# Swapping side chains in a minibinder against a PEGA domain-containing protein

The target is a PEGA domain-containing protein from Ignavibacteria.

Target sequence: MKKLILVVSFFCFLSCREDIVEYESKAGTGDVYVTSNPDGADIYLNGDRLGKTTPDSLIDLQAGIYSVRLKLLGYGEETIYVNLQSGQKRFINVTLGSD

Starting binder sequence: SNHHEEELMALVFDTISFFRNTKSARLRMEAIEFLMERARRNPRQRPFILRFVRALLREEARRQQ

All structures here are computer models, and every effect on binding is predicted from them rather than measured.

## Variant 1

The starting design, the first baseline, receives asparagine in place of Glu30 and methionine in place of Ala31. These helix 2 residues rest against the target's Tyr33 and Phe91, respectively.

In the model, the swaps render the binder far less sticky toward the target. No reliable bound arrangement emerges. Methionine may crowd a space suited to alanine, or asparagine may fall short of the target's tyrosine.

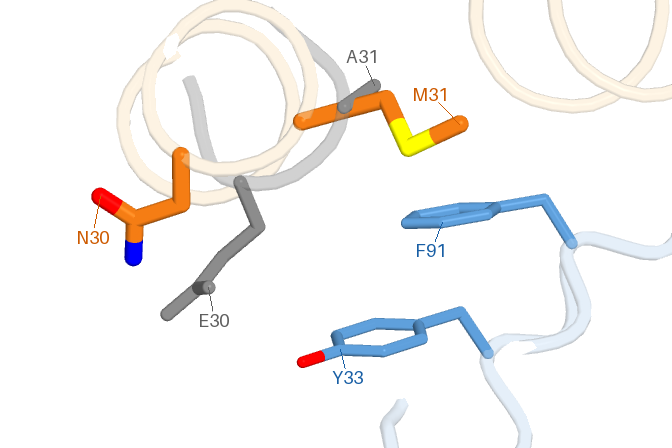
Binder swaps to Asn30 and Met31 near target Tyr33 and Phe91, with old side chains gray, new ones orange and target residues blue. Each close-up shows one of several predicted models, with close polar atoms joined by dashes; the text follows the consensus of the predictions, so the two can differ.

## Variant 2

The binder takes glutamine in place of both Phe18 and Asn21 on helix 1, and aspartate in place of Leu27 on helix 2. Phe18 lies across target Tyr33, Val34, Thr35 and Phe91. Asn21 makes a backbone hydrogen bond with target Thr35 and touches Asn93, while Leu27 meets target Tyr33, Pro55 and Asp56.

With these swaps, the complex is predicted to form much less readily. The binder cannot be placed with confidence, plausibly because two hydrophobic contacts turn polar and a negative charge approaches target Asp56.

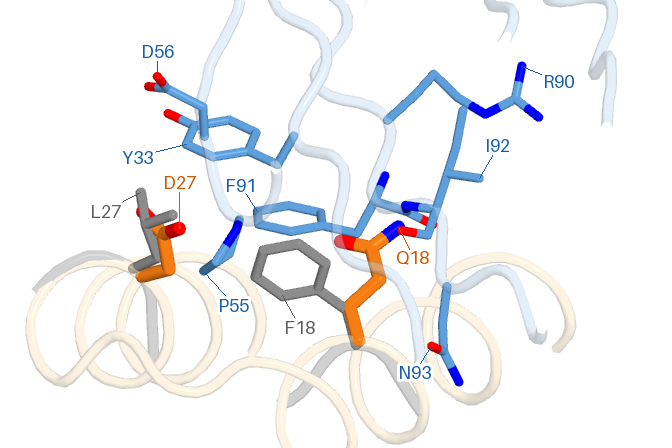
Binder Gln18 and Asp27 overlaid on the baseline pose, near target Tyr33, Pro55, Asp56 and Phe91.

## Variant 3

This binder has tyrosine in place of Phe13, asparagine in place of Phe34 and isoleucine in place of Val53, one swap per helix. Only Phe34 has steady partners, the target's Lys89 and Phe91.

The combination is predicted to impair binding severely, and it yields no trustworthy complex. The contacts do not settle why. The lost ring is the visible change, but the other two swaps could disturb how the helices fit together.

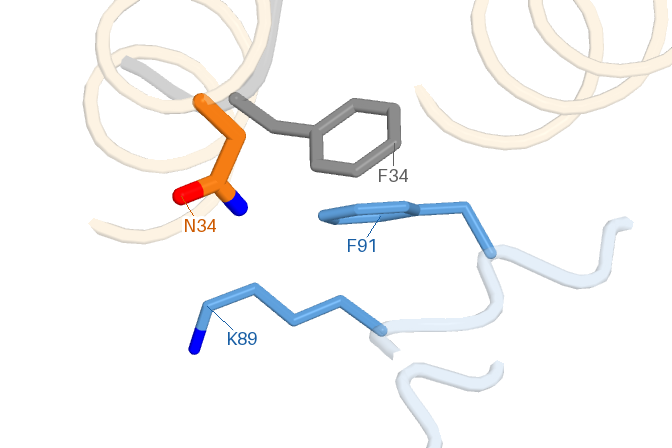
Asparagine in place of binder Phe34, beside target Lys89 and Phe91.

## Variant 4

Histidine goes in place of both Phe18 and Asn21. The binder's phenylalanine covers the strand surface around target Tyr33 and Phe91, and its asparagine meets target Thr35 and Asn93.

Applied to the baseline, the pair is computed to disfavor binding strongly. No dependable contacts can be read. Histidine is aromatic but smaller and more polar than phenylalanine, so it may cover this surface poorly, although the swap at position 21 could also contribute.

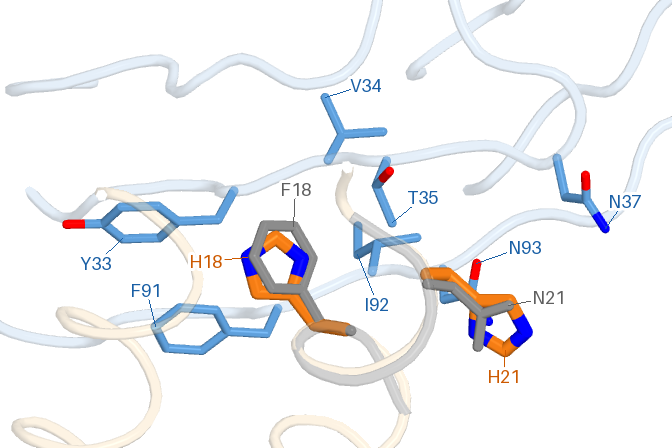
Binder swaps to His18 and His21, near target Tyr33, Thr35, Phe91 and Asn93.

## Variant 5

The binder receives glutamate in place of Asp14 and glutamine in place of Arg41. Asp14, on helix 1, only grazes target Phe91, and Arg41, on helix 2, has no lasting contact.

In the model, these swaps make the binder stickier, and both enter the baseline. Glu14 lies against target Arg90 and Phe91, forming a salt bridge with the arginine and a hydrogen bond to the phenylalanine's backbone. The binder also shifts: its Phe18 reaches target Ile92, its Thr22 hydrogen-bonds to target Thr35 and its Ser24 meets target Pro55, while its Asn21 loses the backbone hydrogen bond.

Glutamate is one methylene longer than aspartate, which likely brings the same charge within reach of new partners. A contribution from Gln41 cannot be excluded.

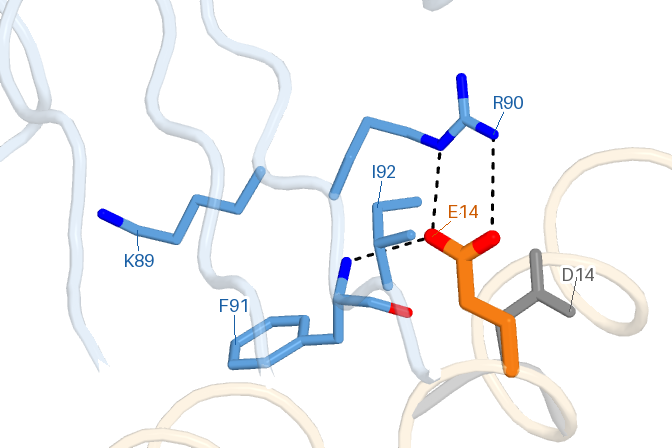
Glutamate in place of binder Asp14, with the old binder overlaid on the new pose near target Arg90 and Phe91.

## Variant 6

Aspartate returns in place of Glu14, with tyrosine in place of Phe18. The binder's glutamate pairs with target Arg90, and its phenylalanine spans target Tyr33, Val34, Thr35, Phe91 and Ile92.

If the binder undergoes both swaps, its complex is expected to form far less readily. Modelling finds no convincing fit. The shorter acid presumably gives up its reach, and the tyrosine hydroxyl may be buried without a partner.

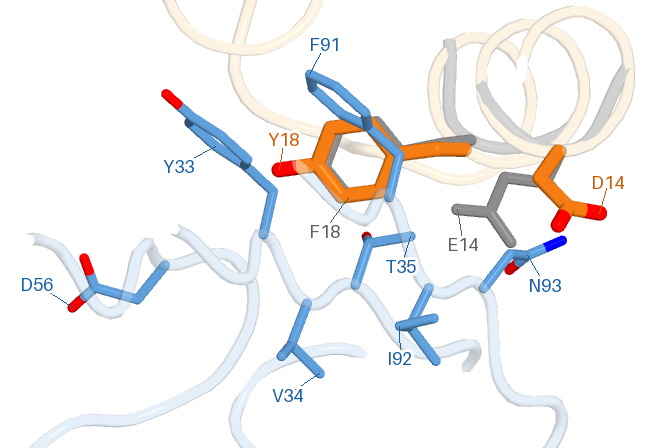
Binder swaps to Tyr18 and Asp14, near target Tyr33, Val34, Thr35 and Phe91.

## Variant 7

The binder carries asparagine in place of Ser17, isoleucine in place of Thr22 and methionine in place of Phe34. Ser17, on helix 1, hydrogen-bonds to target Asn93, and Thr22, in the following loop, to target Thr35. Phe34 leans on target Lys89 and Phe91.

These swaps are predicted to weaken binding greatly, leaving the binder's position unresolved. Removing two small hydrogen-bonding hydroxyls is a plausible cause, especially as an isoleucine side chain cannot make such a bond.

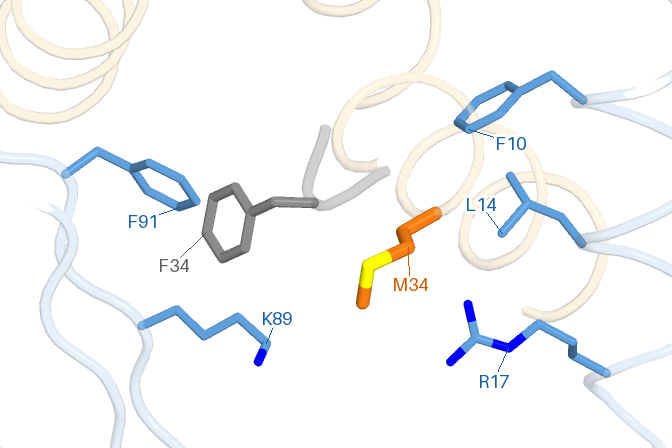
Methionine in place of binder Phe34, with target Arg17, Lys89 and Phe91.

## Variant 8

The binder swaps are alanine in place of Glu14, aspartate in place of Asn21 and tryptophan in place of Glu30. Glu14 engages target Arg90 and Phe91, Asn21 touches target Asn93, and Glu30 touches target Tyr33.

Applied to the baseline, the set heavily disfavors predicted binding. No credible complex results. Alanine cannot keep the salt bridge, and tryptophan may be too bulky, but the three effects are not separated.

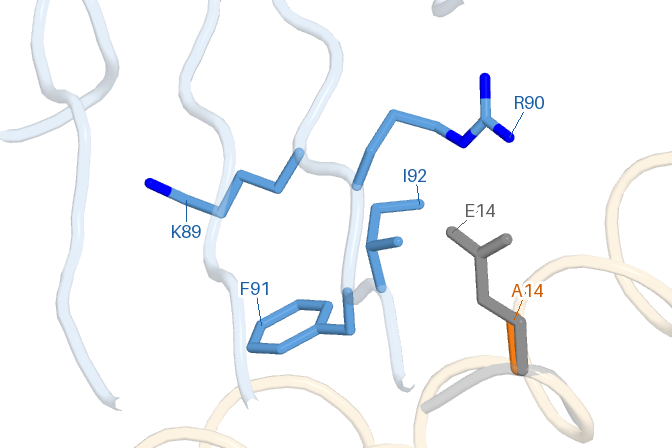
Alanine in place of binder Glu14, near target Arg90 and Phe91.

## Variant 9

This binder has aspartate in place of Glu33, glutamate in place of Phe34 and lysine in place of Leu57. Glu33 forms a salt bridge with target Arg17, and Phe34 contacts target Lys89 and Phe91. Leu57, on helix 3, has no regular partner on the target.

As modelled, the swaps leave the binder much less sticky, with no clear docking position. A shorter acid may miss the arginine, a charge may sit poorly against target Phe91, and lysine may unsettle the binder's fold.

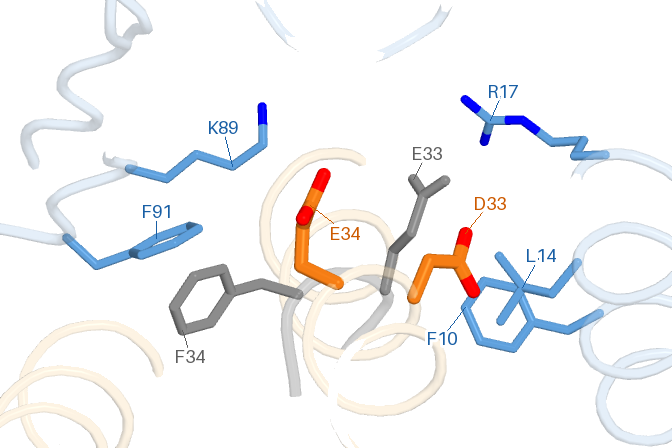
Binder swaps to Glu34 and Asp33, with target Arg17, Lys89 and Phe91.

## Variant 10

The binder takes serine in place of Thr15, tryptophan in place of Phe18 and isoleucine in place of Ala31. All three original residues touch target Phe91, from helices 1 and 2.

After these swaps, the complex is predicted to assemble much less readily, and its geometry is uncertain. Two enlarged side chains may overfill the space around the target's ring, while serine removes a methyl group that may help enclose it.

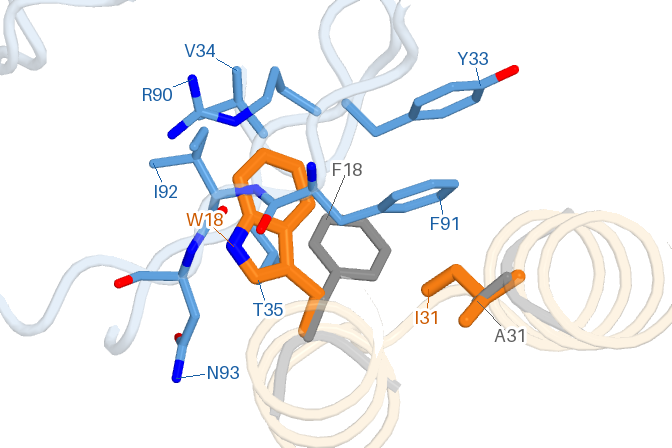
Binder swaps to Trp18 and Ile31, near target Tyr33, Phe91 and Ile92.

## Variant 11

The binder receives asparagine in place of Phe34, leucine in place of Arg38 and glutamate in place of Phe48. Phe34 rests on target Lys89 and Phe91. Neither Arg38 on helix 2 nor Phe48 on helix 3 touches the target consistently.

The combination is predicted to improve binding, and all three swaps join the baseline. Asn34 keeps both of the ring's partners, the binder shifts, and its Glu30 gains a hydrogen bond to target Tyr33.

Position 34 thus appears not to require a ring. The same asparagine accompanies a large predicted loss in variant 3, so the surrounding sequence seems to matter, and no single swap can be credited.

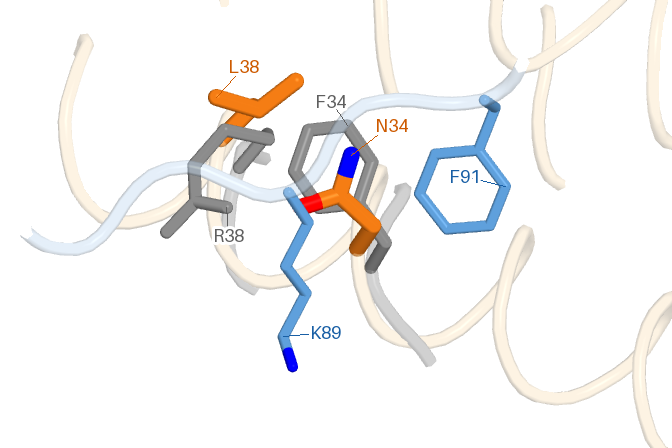
Binder swaps to Asn34 and Leu38, with target Lys89 and Phe91.

## Variant 12

The binder has tyrosine in place of Glu14, glutamine in place of Lys23 and lysine in place of Arg26. Glu14 bonds to target Arg90 and the Phe91 backbone. Lys23, in the loop, only brushes target Asp39, and Arg26, on helix 2, skims target Asp56 and Ser57.

Introduced into the baseline, these swaps are expected to disfavor binding sharply. The model offers no firm placement. Losing the glutamate's salt bridge is the likeliest explanation, since the other contacts are marginal.

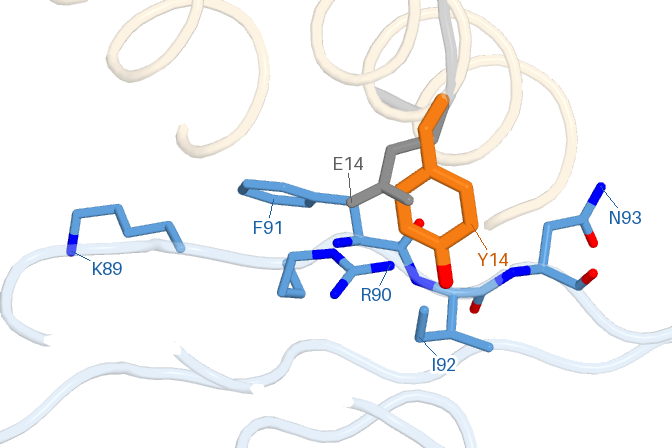
Tyrosine in place of binder Glu14, near target Arg90 and Phe91.

## Variant 13

Leucine goes in place of Phe18 and arginine in place of Asn34. The binder's ring spans the target strands bearing Tyr33 and Phe91, and its asparagine touches target Lys89 and Phe91.

In the prediction, the pair renders the binder far less sticky, without a well-defined interface. Leucine is hydrophobic but lacks the ring's broad, flat face, which may matter here. Arginine may also be repelled by target Lys89.

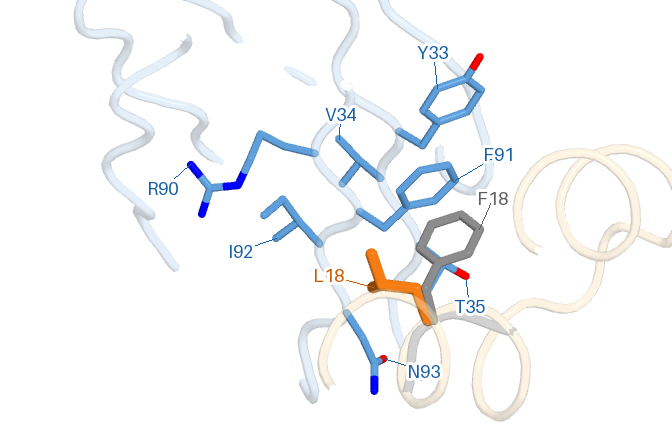
Leucine in place of binder Phe18, near target Tyr33, Thr35 and Phe91.

## Variant 14

The binder carries histidine in place of Phe18 and valine in place of Ser24. Phe18 covers the patch around target Tyr33 and Phe91, while Ser24, in the loop, sits against target Pro55.

With both swaps, the complex is computed to form far less readily, and no reliable contacts emerge. As in variant 4, a polar ring may suit the patch poorly, though branched valine could also distort the loop.

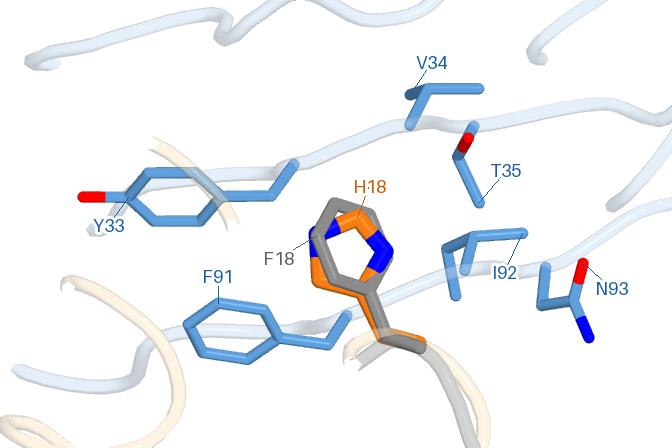
Histidine in place of binder Phe18, near target Tyr33, Phe91 and Ile92.

## Variant 15

The binder takes leucine in place of both Glu14 and Phe18. These residues, one helical turn apart, share target Phe91, with the glutamate also holding target Arg90 and the ring reaching target Tyr33.

The double swap is expected to impair binding badly. No bound structure is predicted with confidence. Hydrophobicity alone seems a poor substitute for a charge pair and a closely fitted ring.

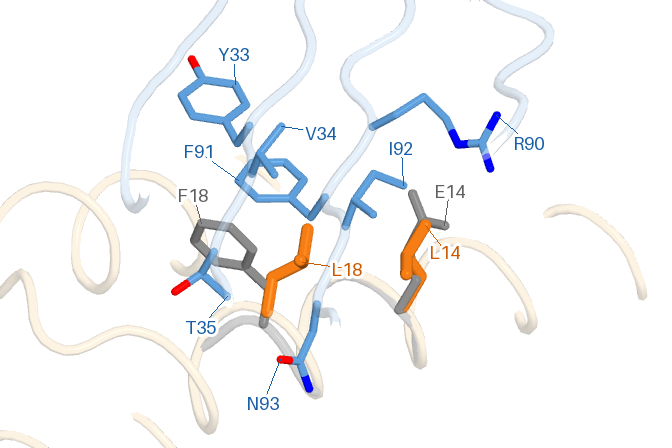
Binder swaps to Leu14 and Leu18, near target Tyr33, Arg90 and Phe91.

## Variant 16

The binder receives isoleucine in place of Phe18 and histidine in place of Leu27. Both originals touch target Tyr33, with the ring extending to target Phe91 and the leucine to target Pro55 and Asp56.

Applied to the baseline, the swaps strongly disfavor modelled binding, and the binder finds no settled position. Isoleucine may not reproduce the ring's coverage, and histidine may be too polar to replace leucine.

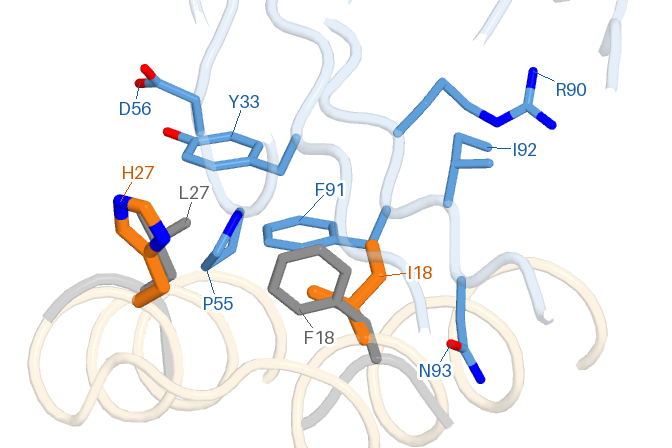
Binder swaps to Ile18 and His27, near target Tyr33, Pro55, Asp56 and Phe91.

## What this target wants from a binder

The best design is variant 11, whose predicted binding is far better than that of the starting design and whose interface is modelled with confidence. It carries Glu14 and Gln41 from variant 5, together with Asn34, Leu38 and Glu48.

Final binder sequence: SNHHEEELMALVFETISFFRNTKSARLRMEAIENLMELARQNPRQRPEILRFVRALLREEARRQQ

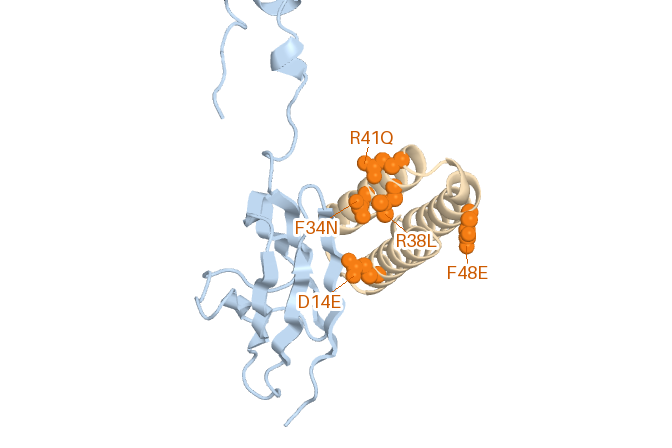
The final complex, with the target pale blue, the binder pale orange and side chains that differ from the start as orange spheres.

The predictions favor phenylalanine at binder position 18, spread over the strands around target Tyr33 and Phe91, and glutamate at position 14, long enough to reach target Arg90 and the Phe91 backbone. Compact binder residues Thr15 and Ala31 flank that target ring, while the binder's hydrophobic Leu27 covers target Tyr33 and Pro55. Polar binder residues Ser17, Thr22 and Glu30 supply hydrogen bonds to target Asn93, Thr35 and Tyr33, respectively. Binder position 34 can hold phenylalanine or, in a suitable sequence, asparagine.

The predictions disfavor every variant that replaces binder Phe18 or Glu14, as well as those with more bulk at position 31, a polar residue at 27 or a charge at 34. Because these swaps always come in combinations, each preference is an inference. Overall, the models favor keeping the fitted aromatic center and surrounding it with polar side chains that can reach their partners.